Side-chain changes in an antibody Fv directed at PqqD

The site on PqqD, an actinomycete peptide chaperone of pyrroloquinoline quinone biosynthesis, poses a problem of mixed chemistry. Its strands expose nonpolar side chains and backbone hydrogen-bonding groups, bordered by both acidic and basic residues, so a binder must cover the oily surface without stranding polar groups.

Target sequence: MERPVLGRGVRLIYDKTRQTHVVLHPEGVLVPNRTAVSVLELCDGVTTVPGIAEALGATYAGVREEEVGAVLARLAENGVVRWT

Starting Fv: VH: QVQLVQSGAEVKKPGASVKVSCKASGYTSGYIIMHWVRQAPGQGLEWMGTIYADFGSTNYAQKFQGRVSMTRDTSTSTVYMELSSLRYEDTAVYYCARVGSRFRDPDFYFKRNALAYWGQGTLVTVSS VL: QSVLTQPASVSGSPGQSITISCTGTSSVPVRLNYASWYQQHPGKAPKLMIYEVSKRASGVSSRFSGSKSGNTASLTISGLQAEDEADYYCFSGTSGGENVFGGGTKLTVL

Modelled complex:
């Protein structure tokens, strides 16, 4: 199964001025929602999609692998993540 | 209306460095994303890199990695591009260009590259 | 050669339509989903014409349109006019995390 990692040239940072996470992307700047941030922080190129769902389940109730997969699919479509 | 005004033309010797400024005026919303693009005489446009001016973060084209430095001064709304170890083939017009339009996505805000605003260009001539 | 390939030149007569292609290579994949197009007249800075494949920039004539199919973005200019004679560049991000211009296309209006 795929292991997501941030896309090449993509960085997740925290904007202290606006108090929000920001994705610096070669084709622009993206402000992710809280769910996307939580998923992105676990995109290390080693953890699988089920592994990410399990890790999130330790903190949040009702985490489903299918929902994590859907978030990752949208992020990948936008070039924010890639599969390894 | 955003306007980008660049510093004047420069003549440099091989091995020197050049620092081109780009001062922004006028209103735009959101994050400030500035690109540097050059064009050698009779040649096409060449992307050199990006500075995310709100943060000072950069993304350089691999071709220029190690020779280019992009910085900003937020107090004057100015970004800079410095190119070192100049060669004859670095003779070009250097442009700054700013991302303009905001794109709305239902799930997240994404400001994508649309280089809507361009400086007038700065001719850098490298000759001995 | 650029990883975005454009024809070096195209020509057309006033009133005709022409299309300029911008094709990515398999060796360095490009993300054409957000391709943009720029017009440049001699001695002038480039001007944004089309962004995000098919959206016209403010003040750009409806004679300019953009599209994408597979690994090719296209700029179409209908009703050619003399002032359309210029260089045209596509611009897109690469999978390697860079941005790249196509090599450029000189449009001649005969």
């Amino acid at each position: 199964m795929e292991r997501p990692v941030l896309g090449r040239g993509v960085r997740l940072i925290y904007d202290k001025t606006r108090q929000t996470h920001v994705v610096l992307h070669p084709e622009g700047v993206l402000v992710p929602n809280r769910t996307a941030v939580s998923v992105l922080e676990l995109c290390d190129g080693v953890t699988t999609v089920p592994g990410i769902a399990e890790a999130l389940g330790a903190t949040y109730a009702g985490v489903r692998e299918e929902e994590v997969g859907a978030v990752l699919a949208r992020l990948a479509e936008n070039g924010v993540v890639r599969w390894t | 209306q955003v306007q980008l005004v660049q510093s004047g033309a420069e003549v440099k010797k091989p091995g020197a460095s050049v620092k081109v400024s780009c001062k922004a005026s006028g209103y735009t919303s959101g994050y400030i994303i500035m690109h540097w693009v050059r064009q050698a005489p009779g040649q096409g446009l060449e992307w050199m890199g990006t500075i995310y001016a709100d943060f000072g973060s950069t993304n350089y084209a691999q071709k220029f990695q190690g020779r280019v430095s992009m910085t900003r001064d937020t107090s004057t709304s100015t970004v800079y591009m410095e190119l070192s170890s100049l060669r004859y083939e670095d003779t070009a017009v250097y442009y700054c260009a700013r991302v303009g339009s905001r794109f709305r996505d239902p799930d997240f805000y994404f400001k994508r590259n649309a280089l809507a605003y361009w400086g007038q260009g700065t001719l850098v001539t490298v000759s001995s | 050669q650029s990883v975005l390939t454009q024809p070096a030149s195209v020509s057309g007569s006033p009133g005709q339509s022409i299309t300029i292609s911008c094709t990515g290579t398999s060796s360095v994949p490009v993300r054409l989903n957000y391709a943009s197009w720029y017009q440049q007249h001699p001695g002038k800075a480039p001007k944004l014409m089309i962004y995000e494949v098919s959206k016209r920039a403010s003040g750009v004539s409806s004679r300019f349109s953009g599209s994408k199919s597979g690994n090719t973005a296209s700029l179409t200019i209908s009703g050619l006019q003399a002032e359309d004679e210029a260089d045209y560049y596509c611009f897109s991000g690469t999978s390697g995390g860079e941005n790249v211009f196509g090599g450029g296309t000189k449009l001649t209006v005969l």

All structures and binding changes here are computed, not measured. Numbering is sequential along each chain; binder residues carry VH or VL, and unprefixed residues are the target's. Each design is built on and compared with the incumbent, the best so far.

The first mutation is VH Tyr52Arg, at a CDR-H2 tyrosine that rests on Leu24 and Val29 and hydrogen-bonds to the His25 backbone. The model suggests that it leaves affinity far lower. No reliable pose emerges; a long, charged side chain probably suits these nonpolar neighbours poorly.

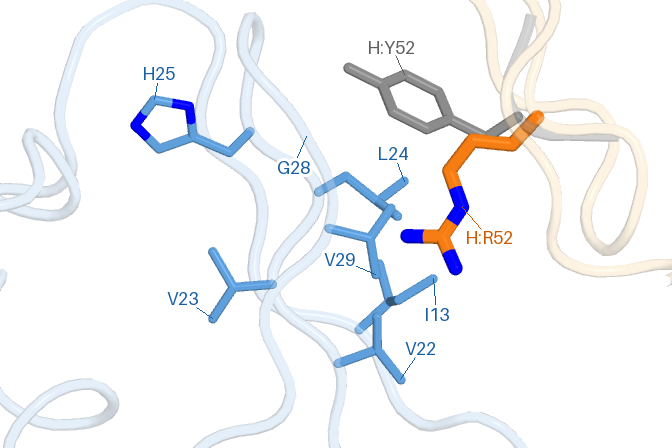
VH Tyr52Arg, overlaid on the earlier pose near Leu24, His25 and Val29, with the old side chain gray, the new one orange and target residues blue. Here and below, any dashes link polar atoms that lie close in one sampled model; only those that persist from model to model count as bonds in the text.

The next design combines VH Tyr52Arg with VH Phe110Thr and VH Lys111Met in CDR-H3. The phenylalanine covers His25, Gly28, Val29 and Leu30, and the lysine pairs backbones with Val29. The trio is flagged for a large predicted affinity loss. Its placement is uncertain, and since the arginine alone is so costly, the other mutations cannot be judged.

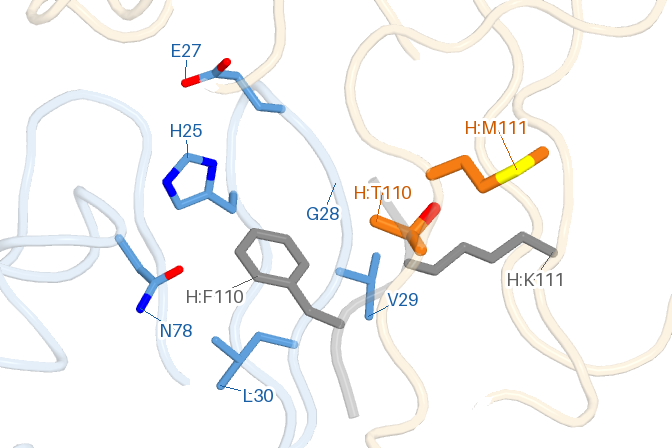
VH Phe110Thr and VH Lys111Met, overlaid on the earlier pose near His25, Val29 and Leu30.

VL Gly96Asn alters a CDR-L3 residue that grazes Arg8. It is notable for leaving predicted binding about the same. Asparagine also only brushes Arg8, suggesting a peripheral position, and is not retained.

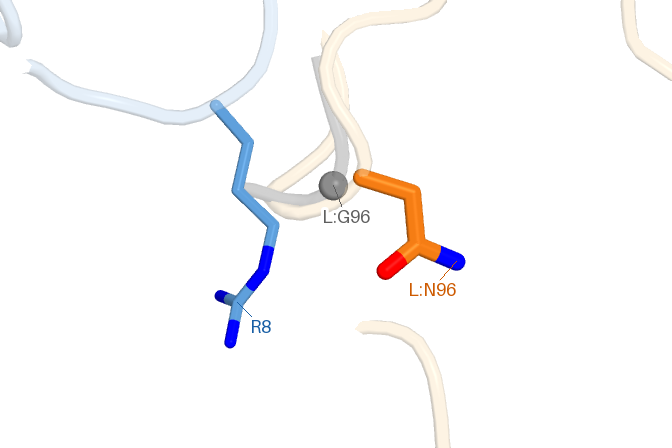
VL Gly96Asn beside Arg8.

VH Asn59Asp, VL Tyr34Pro and VL Glu98Phe come together. The tyrosine hydrogen-bonds to Asn78, the asparagine skims Arg11 and Pro26, and the glutamate skims Pro26. Computed against the incumbent, the outcome is strongly negative for binding, with no dependable pose. Proline cannot make the tyrosine's bond and may distort CDR-L1, but no mutation is isolated.

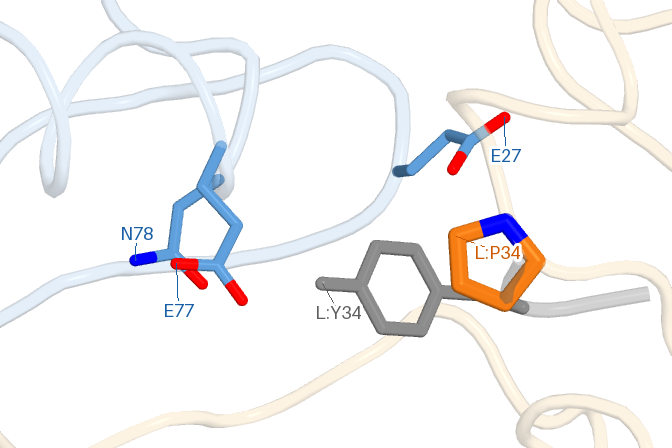
VL Tyr34Pro near Glu27, Glu77 and Asn78.

VH Lys111Ser revisits the residue paired with Val29. The binder bearing it is predicted to perform like the incumbent, which stays. Serine keeps the backbone bond, so the lysine side chain seems dispensable. Nearby, VH Phe108 gains contact with Pro32 and VH Arg112 loses its bond to Asn78.

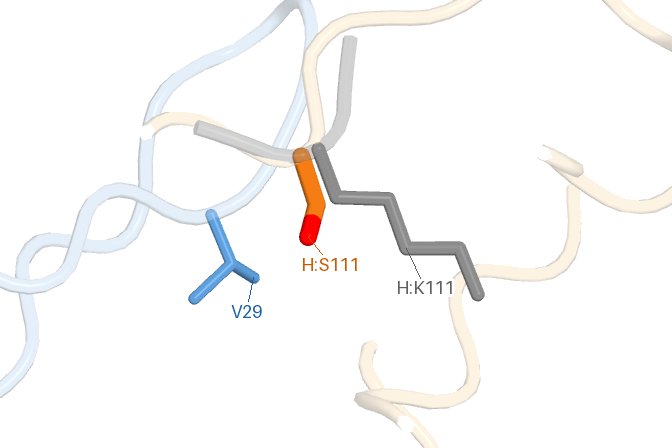
VH Lys111Ser beside Val29.

VH Phe55Arg replaces a CDR-H2 ring lying against Ile13, Asp15, Val22 and Leu24. This sequence is expected to bind much more loosely. The complex cannot be placed with confidence. Although Asp15 offers an opposite charge, the patch is mostly aliphatic and probably needs nonpolar cover.

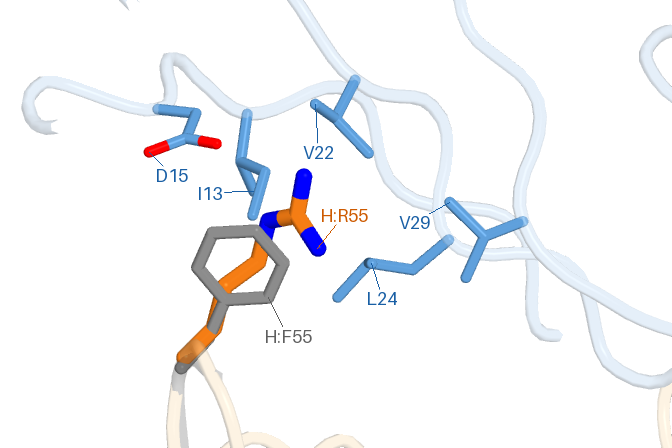
VH Phe55Arg, overlaid on the earlier pose near Ile13, Asp15, Val22 and Leu24.

VH Tyr31His changes a CDR-H1 residue that hydrogen-bonds to Asp15 and contacts Arg18, Val22, Val29 and Val31. The model suggests lower affinity than before. Histidine keeps the Asp15 bond and adds one to Arg18, but no longer packs against Val22 or Val31. The larger ring's reach apparently matters more than extra polar contact.

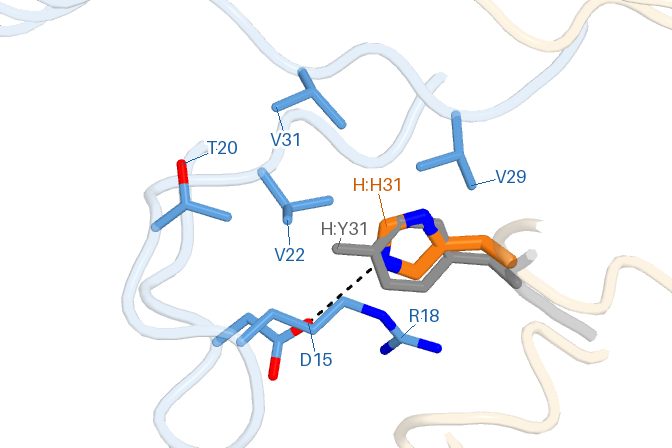
VH Tyr31His among Asp15, Arg18, Val22, Val29 and Val31.

VH Tyr52Phe removes only the hydroxyl from the tyrosine bonded to the His25 backbone. The prediction flags a large affinity loss. The ring still meets Leu24 and Val29, and VL Gly93 gains a backbone bond to Glu27, but the His25 bond is gone. A bulky ring here may be tolerable only if it satisfies that backbone group.

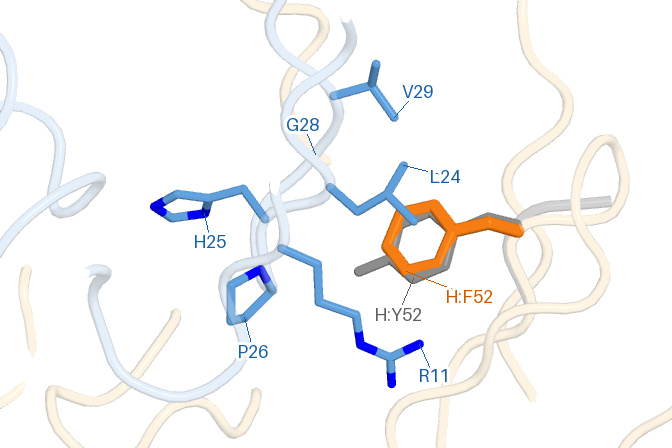
VH Tyr52Phe near Leu24, His25 and Val29.

VL Asn33Trp enlarges a CDR-L1 residue that only just reaches Glu77. It merits attention because it improves predicted binding, and this design becomes the incumbent. Tryptophan makes no persistent target contact here. VL Gly93 bonds to Glu27, but it also did so with VH Tyr52Phe, so the contacts leave the gain unexplained.

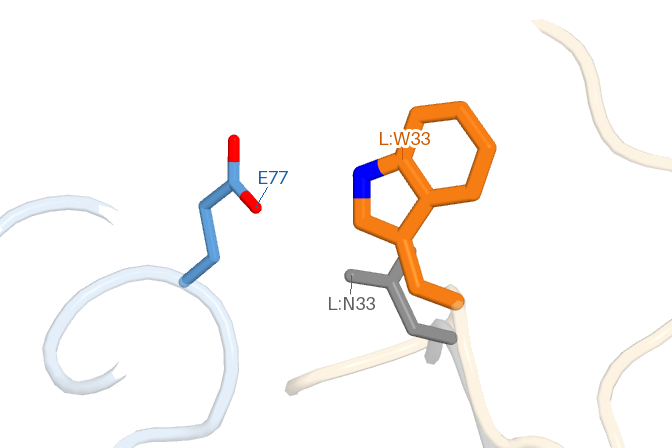
VL Asn33Trp near Glu77.

VL Gly93Leu adds a side chain to that Glu27-bonded glycine in CDR-L3. Against the new incumbent, the computed outcome is strongly negative. Leucine presses on Pro26 and Glu27 and the hydrogen bond disappears, suggesting too little room beside this target loop.

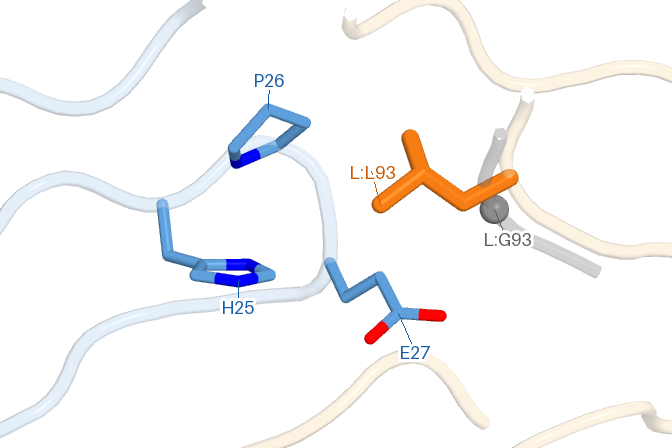
VL Gly93Leu beside Pro26 and Glu27.

The next design brings together VH Pro106Lys, VH Lys111Ile and VL Gly97Ala. The proline has no lasting target contact, the lysine pairs backbones with Val29, and the glycine grazes Arg8 and Pro26. This binder is predicted to outperform the incumbent, and all three mutations are carried forward. Alanine packs against Arg8 and Pro26, isoleucine keeps the backbone pairing, and VH Asp105 settles against Arg74. Added packing may outweigh both the new lysine's like charge near Arg74 and the loss of the VL Gly93 bond, but no single mutation can be credited.

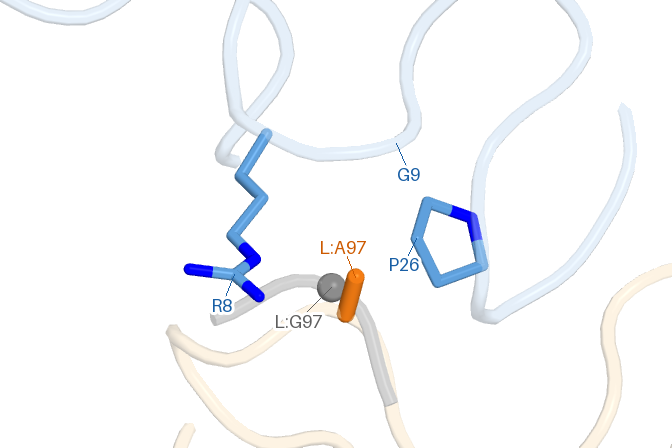
VL Gly97Ala near Arg8, Gly9 and Pro26.

VH Asp54Asn neutralizes the CDR-H2 partner in a salt bridge with Arg18. The sequence is expected to bind about as tightly as the incumbent, and is not kept. Asparagine scarcely reaches Arg18, but the backbone of VH Gly30 now bonds to it, perhaps compensating.

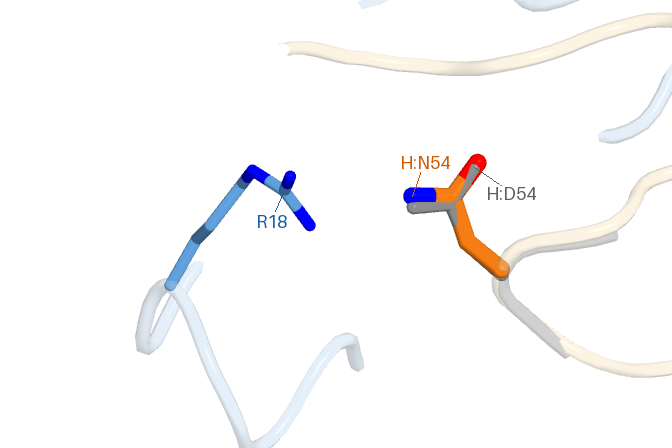
VH Asp54Asn beside Arg18.

VH Asp54Leu puts a hydrocarbon in place of the same salt-bridging residue. The model suggests that affinity falls. Leucine merely brushes Asp15 and Arg18, and VH Tyr31 loses its packing on Asp15, despite new contacts elsewhere with Pro32 and Asn78. Taken with the asparagine result, this suggests that polarity matters more here than charge.

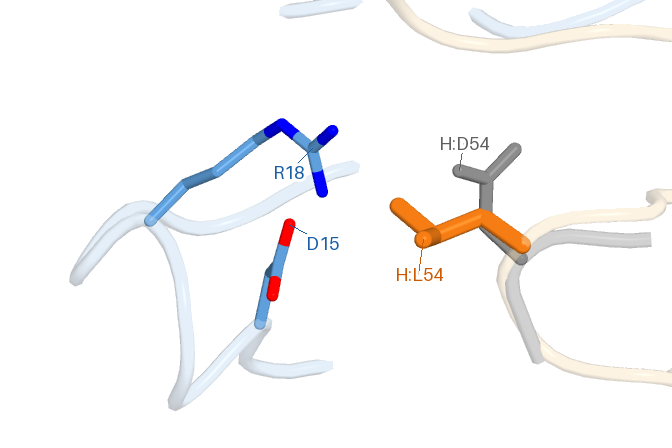
VH Asp54Leu near Asp15 and Arg18.

VH Asn59Ser, VH Tyr109Arg and VH Arg112Trp are made together. The asparagine skims Pro26, the tyrosine packs and pairs backbones with Val31, and the arginine lies against Glu27 and bonds to Asn78. The set is flagged for a large predicted loss, and yields no trustworthy pose. Disruption of the CDR-H3 contacts is plausible, though the blame cannot be divided.

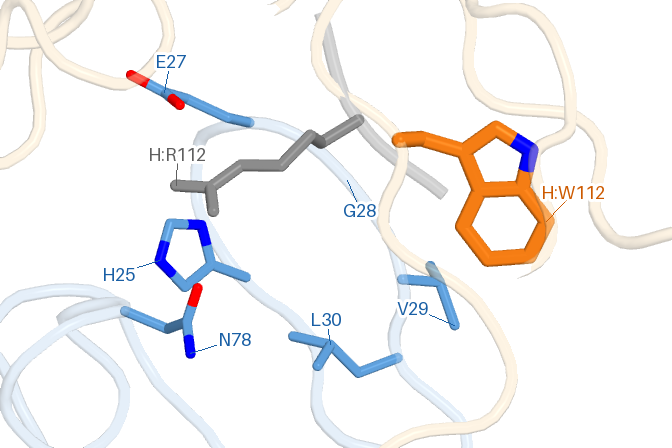
VH Arg112Trp near Glu27, Leu30 and Asn78.

VH Phe108Leu shrinks a CDR-H3 side chain nestled among Leu30, Arg74, Leu75 and Asn78. It deserves note because it sharply impairs predicted binding. Leucine only grazes Leu30 and Val31, and VH Asp105 loses its packing on Arg74; new hydrogen bonds elsewhere do not rescue the design. Leucine is probably too small to span this space between strand and helix.

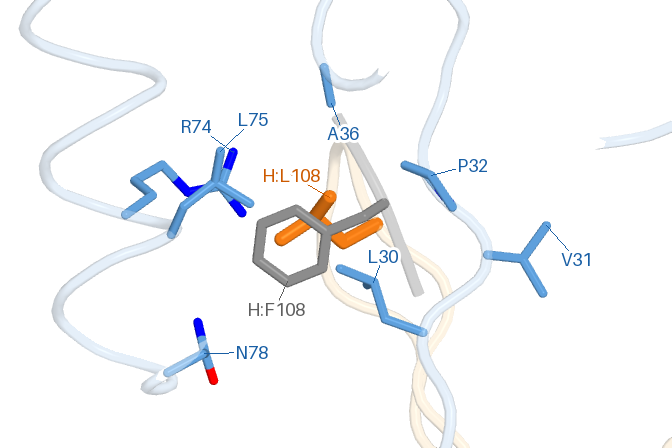
VH Phe108Leu among Leu30, Val31, Arg74, Leu75 and Asn78.

VH Asn113Tyr replaces a CDR-H3 residue that packs on Glu27 and bonds to it through both backbone and side chain. The computed outcome is strongly negative relative to the incumbent. Tyrosine keeps only a glancing contact with Glu27, perhaps because its ring does not fit.

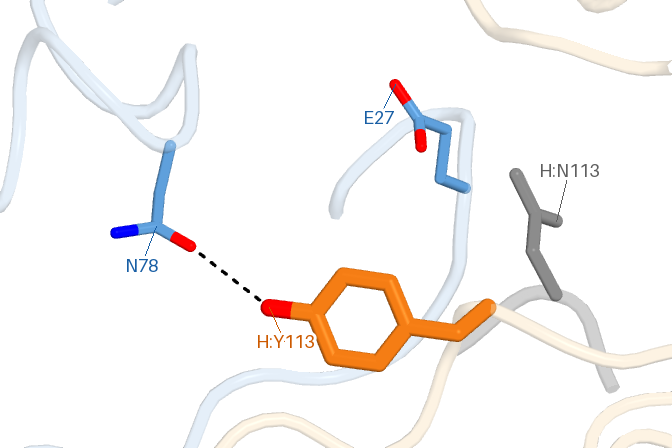
VH Asn113Tyr near Glu27 and Asn78.

VH Asn113Arg places a positive charge at that same Glu27 contact. The binder bearing it is predicted to fall far short of the incumbent. Arginine keeps the backbone bond and packing and forms a salt bridge, so the contacts do not explain the loss. Together, the two variants hint at a size limit.

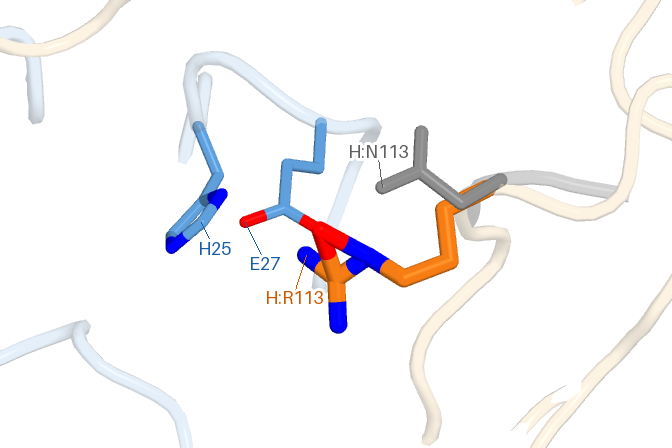
VH Asn113Arg near His25 and Glu27.

VH Tyr52Ser removes the ring that lies on Leu24 and Val29 and carries the bond to His25. This sequence is predicted to bind more tightly and becomes the incumbent. Serine hardly reaches Val29, but VH Asn59 now packs on Pro26 and bonds to its backbone. VL Tyr34 switches from Asn78 to Glu27, while VH Asn113 and VL Asn99 give up bonds to the backbone of the same target loop. A small residue may let that loop reseat, which arginine and phenylalanine would not, although those were tested on the starting background.

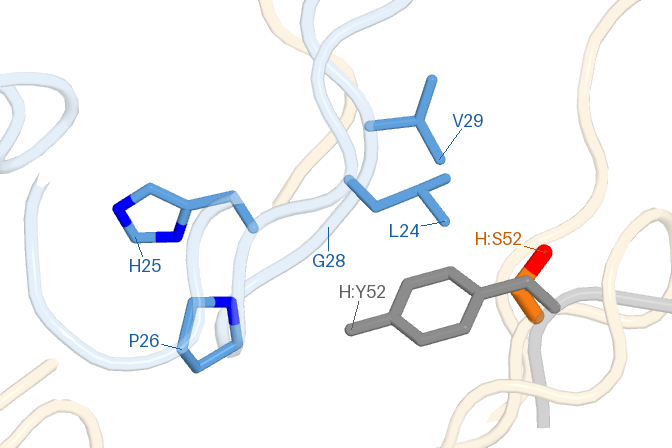
VH Tyr52Ser near Leu24, His25, Pro26 and Val29.

This last design is the best overall, with a confidently modelled interface and much stronger predicted binding than the start. It carries VH Tyr52Ser, VH Pro106Lys, VH Lys111Ile, VL Asn33Trp and VL Gly97Ala, and its VL Trp33 now rests on Glu77.

Final Fv: VH: QVQLVQSGAEVKKPGASVKVSCKASGYTSGYIIMHWVRQAPGQGLEWMGTISADFGSTNYAQKFQGRVSMTRDTSTSTVYMELSSLRYEDTAVYYCARVGSRFRDKDFYFIRNALAYWGQGTLVTVSS VL: QSVLTQPASVSGSPGQSITISCTGTSSVPVRLWYASWYQQHPGKAPKLMIYEVSKRASGVSSRFSGSKSGNTASLTISGLQAEDEADYYCFSGTSGAENVFGGGTKLTVL

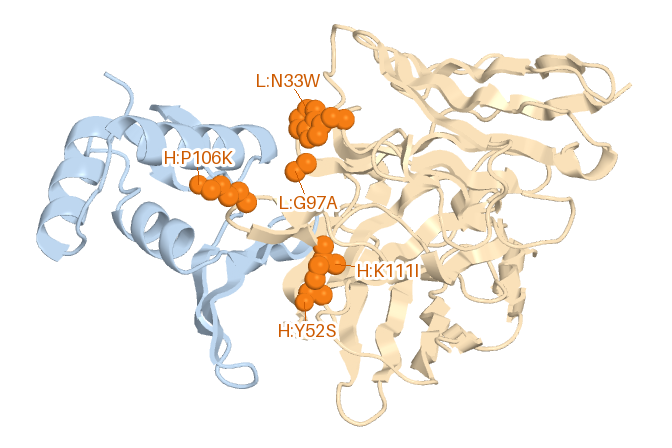
The final complex, with the target pale blue, the binder pale orange and side chains that differ from the start as orange spheres.

For this target, the predictions favor aromatic cover of the nonpolar surface: VH Tyr31 reaching from Asp15 to Val22 and Val31, VH Phe55 over Ile13, Val22 and Leu24, and VH Phe108 between Leu30 and the helix bearing Leu75. VH Phe110 also covers Val29 and Leu30, though it is never tested alone. VH Tyr109 and VH Ile111 pair backbones with Val31 and Val29, and the side chain at VH 111 can vary. At the rim, VH Asp105 and VH Asp107 meet Arg74, VH Arg112 and VL Arg31 meet Glu27, and VH 54 is best kept polar beside Arg18.

The predictions also favor tryptophan at VL 33 and small residues around His25 to Glu27: serine at VH 52, asparagine at VH 113 and glycine at VL 93. They disfavor arginine on the nonpolar strands, phenylalanine at VH 52, smaller side chains at VH 31 or VH 108, and added bulk against Glu27, even when it brings a salt bridge.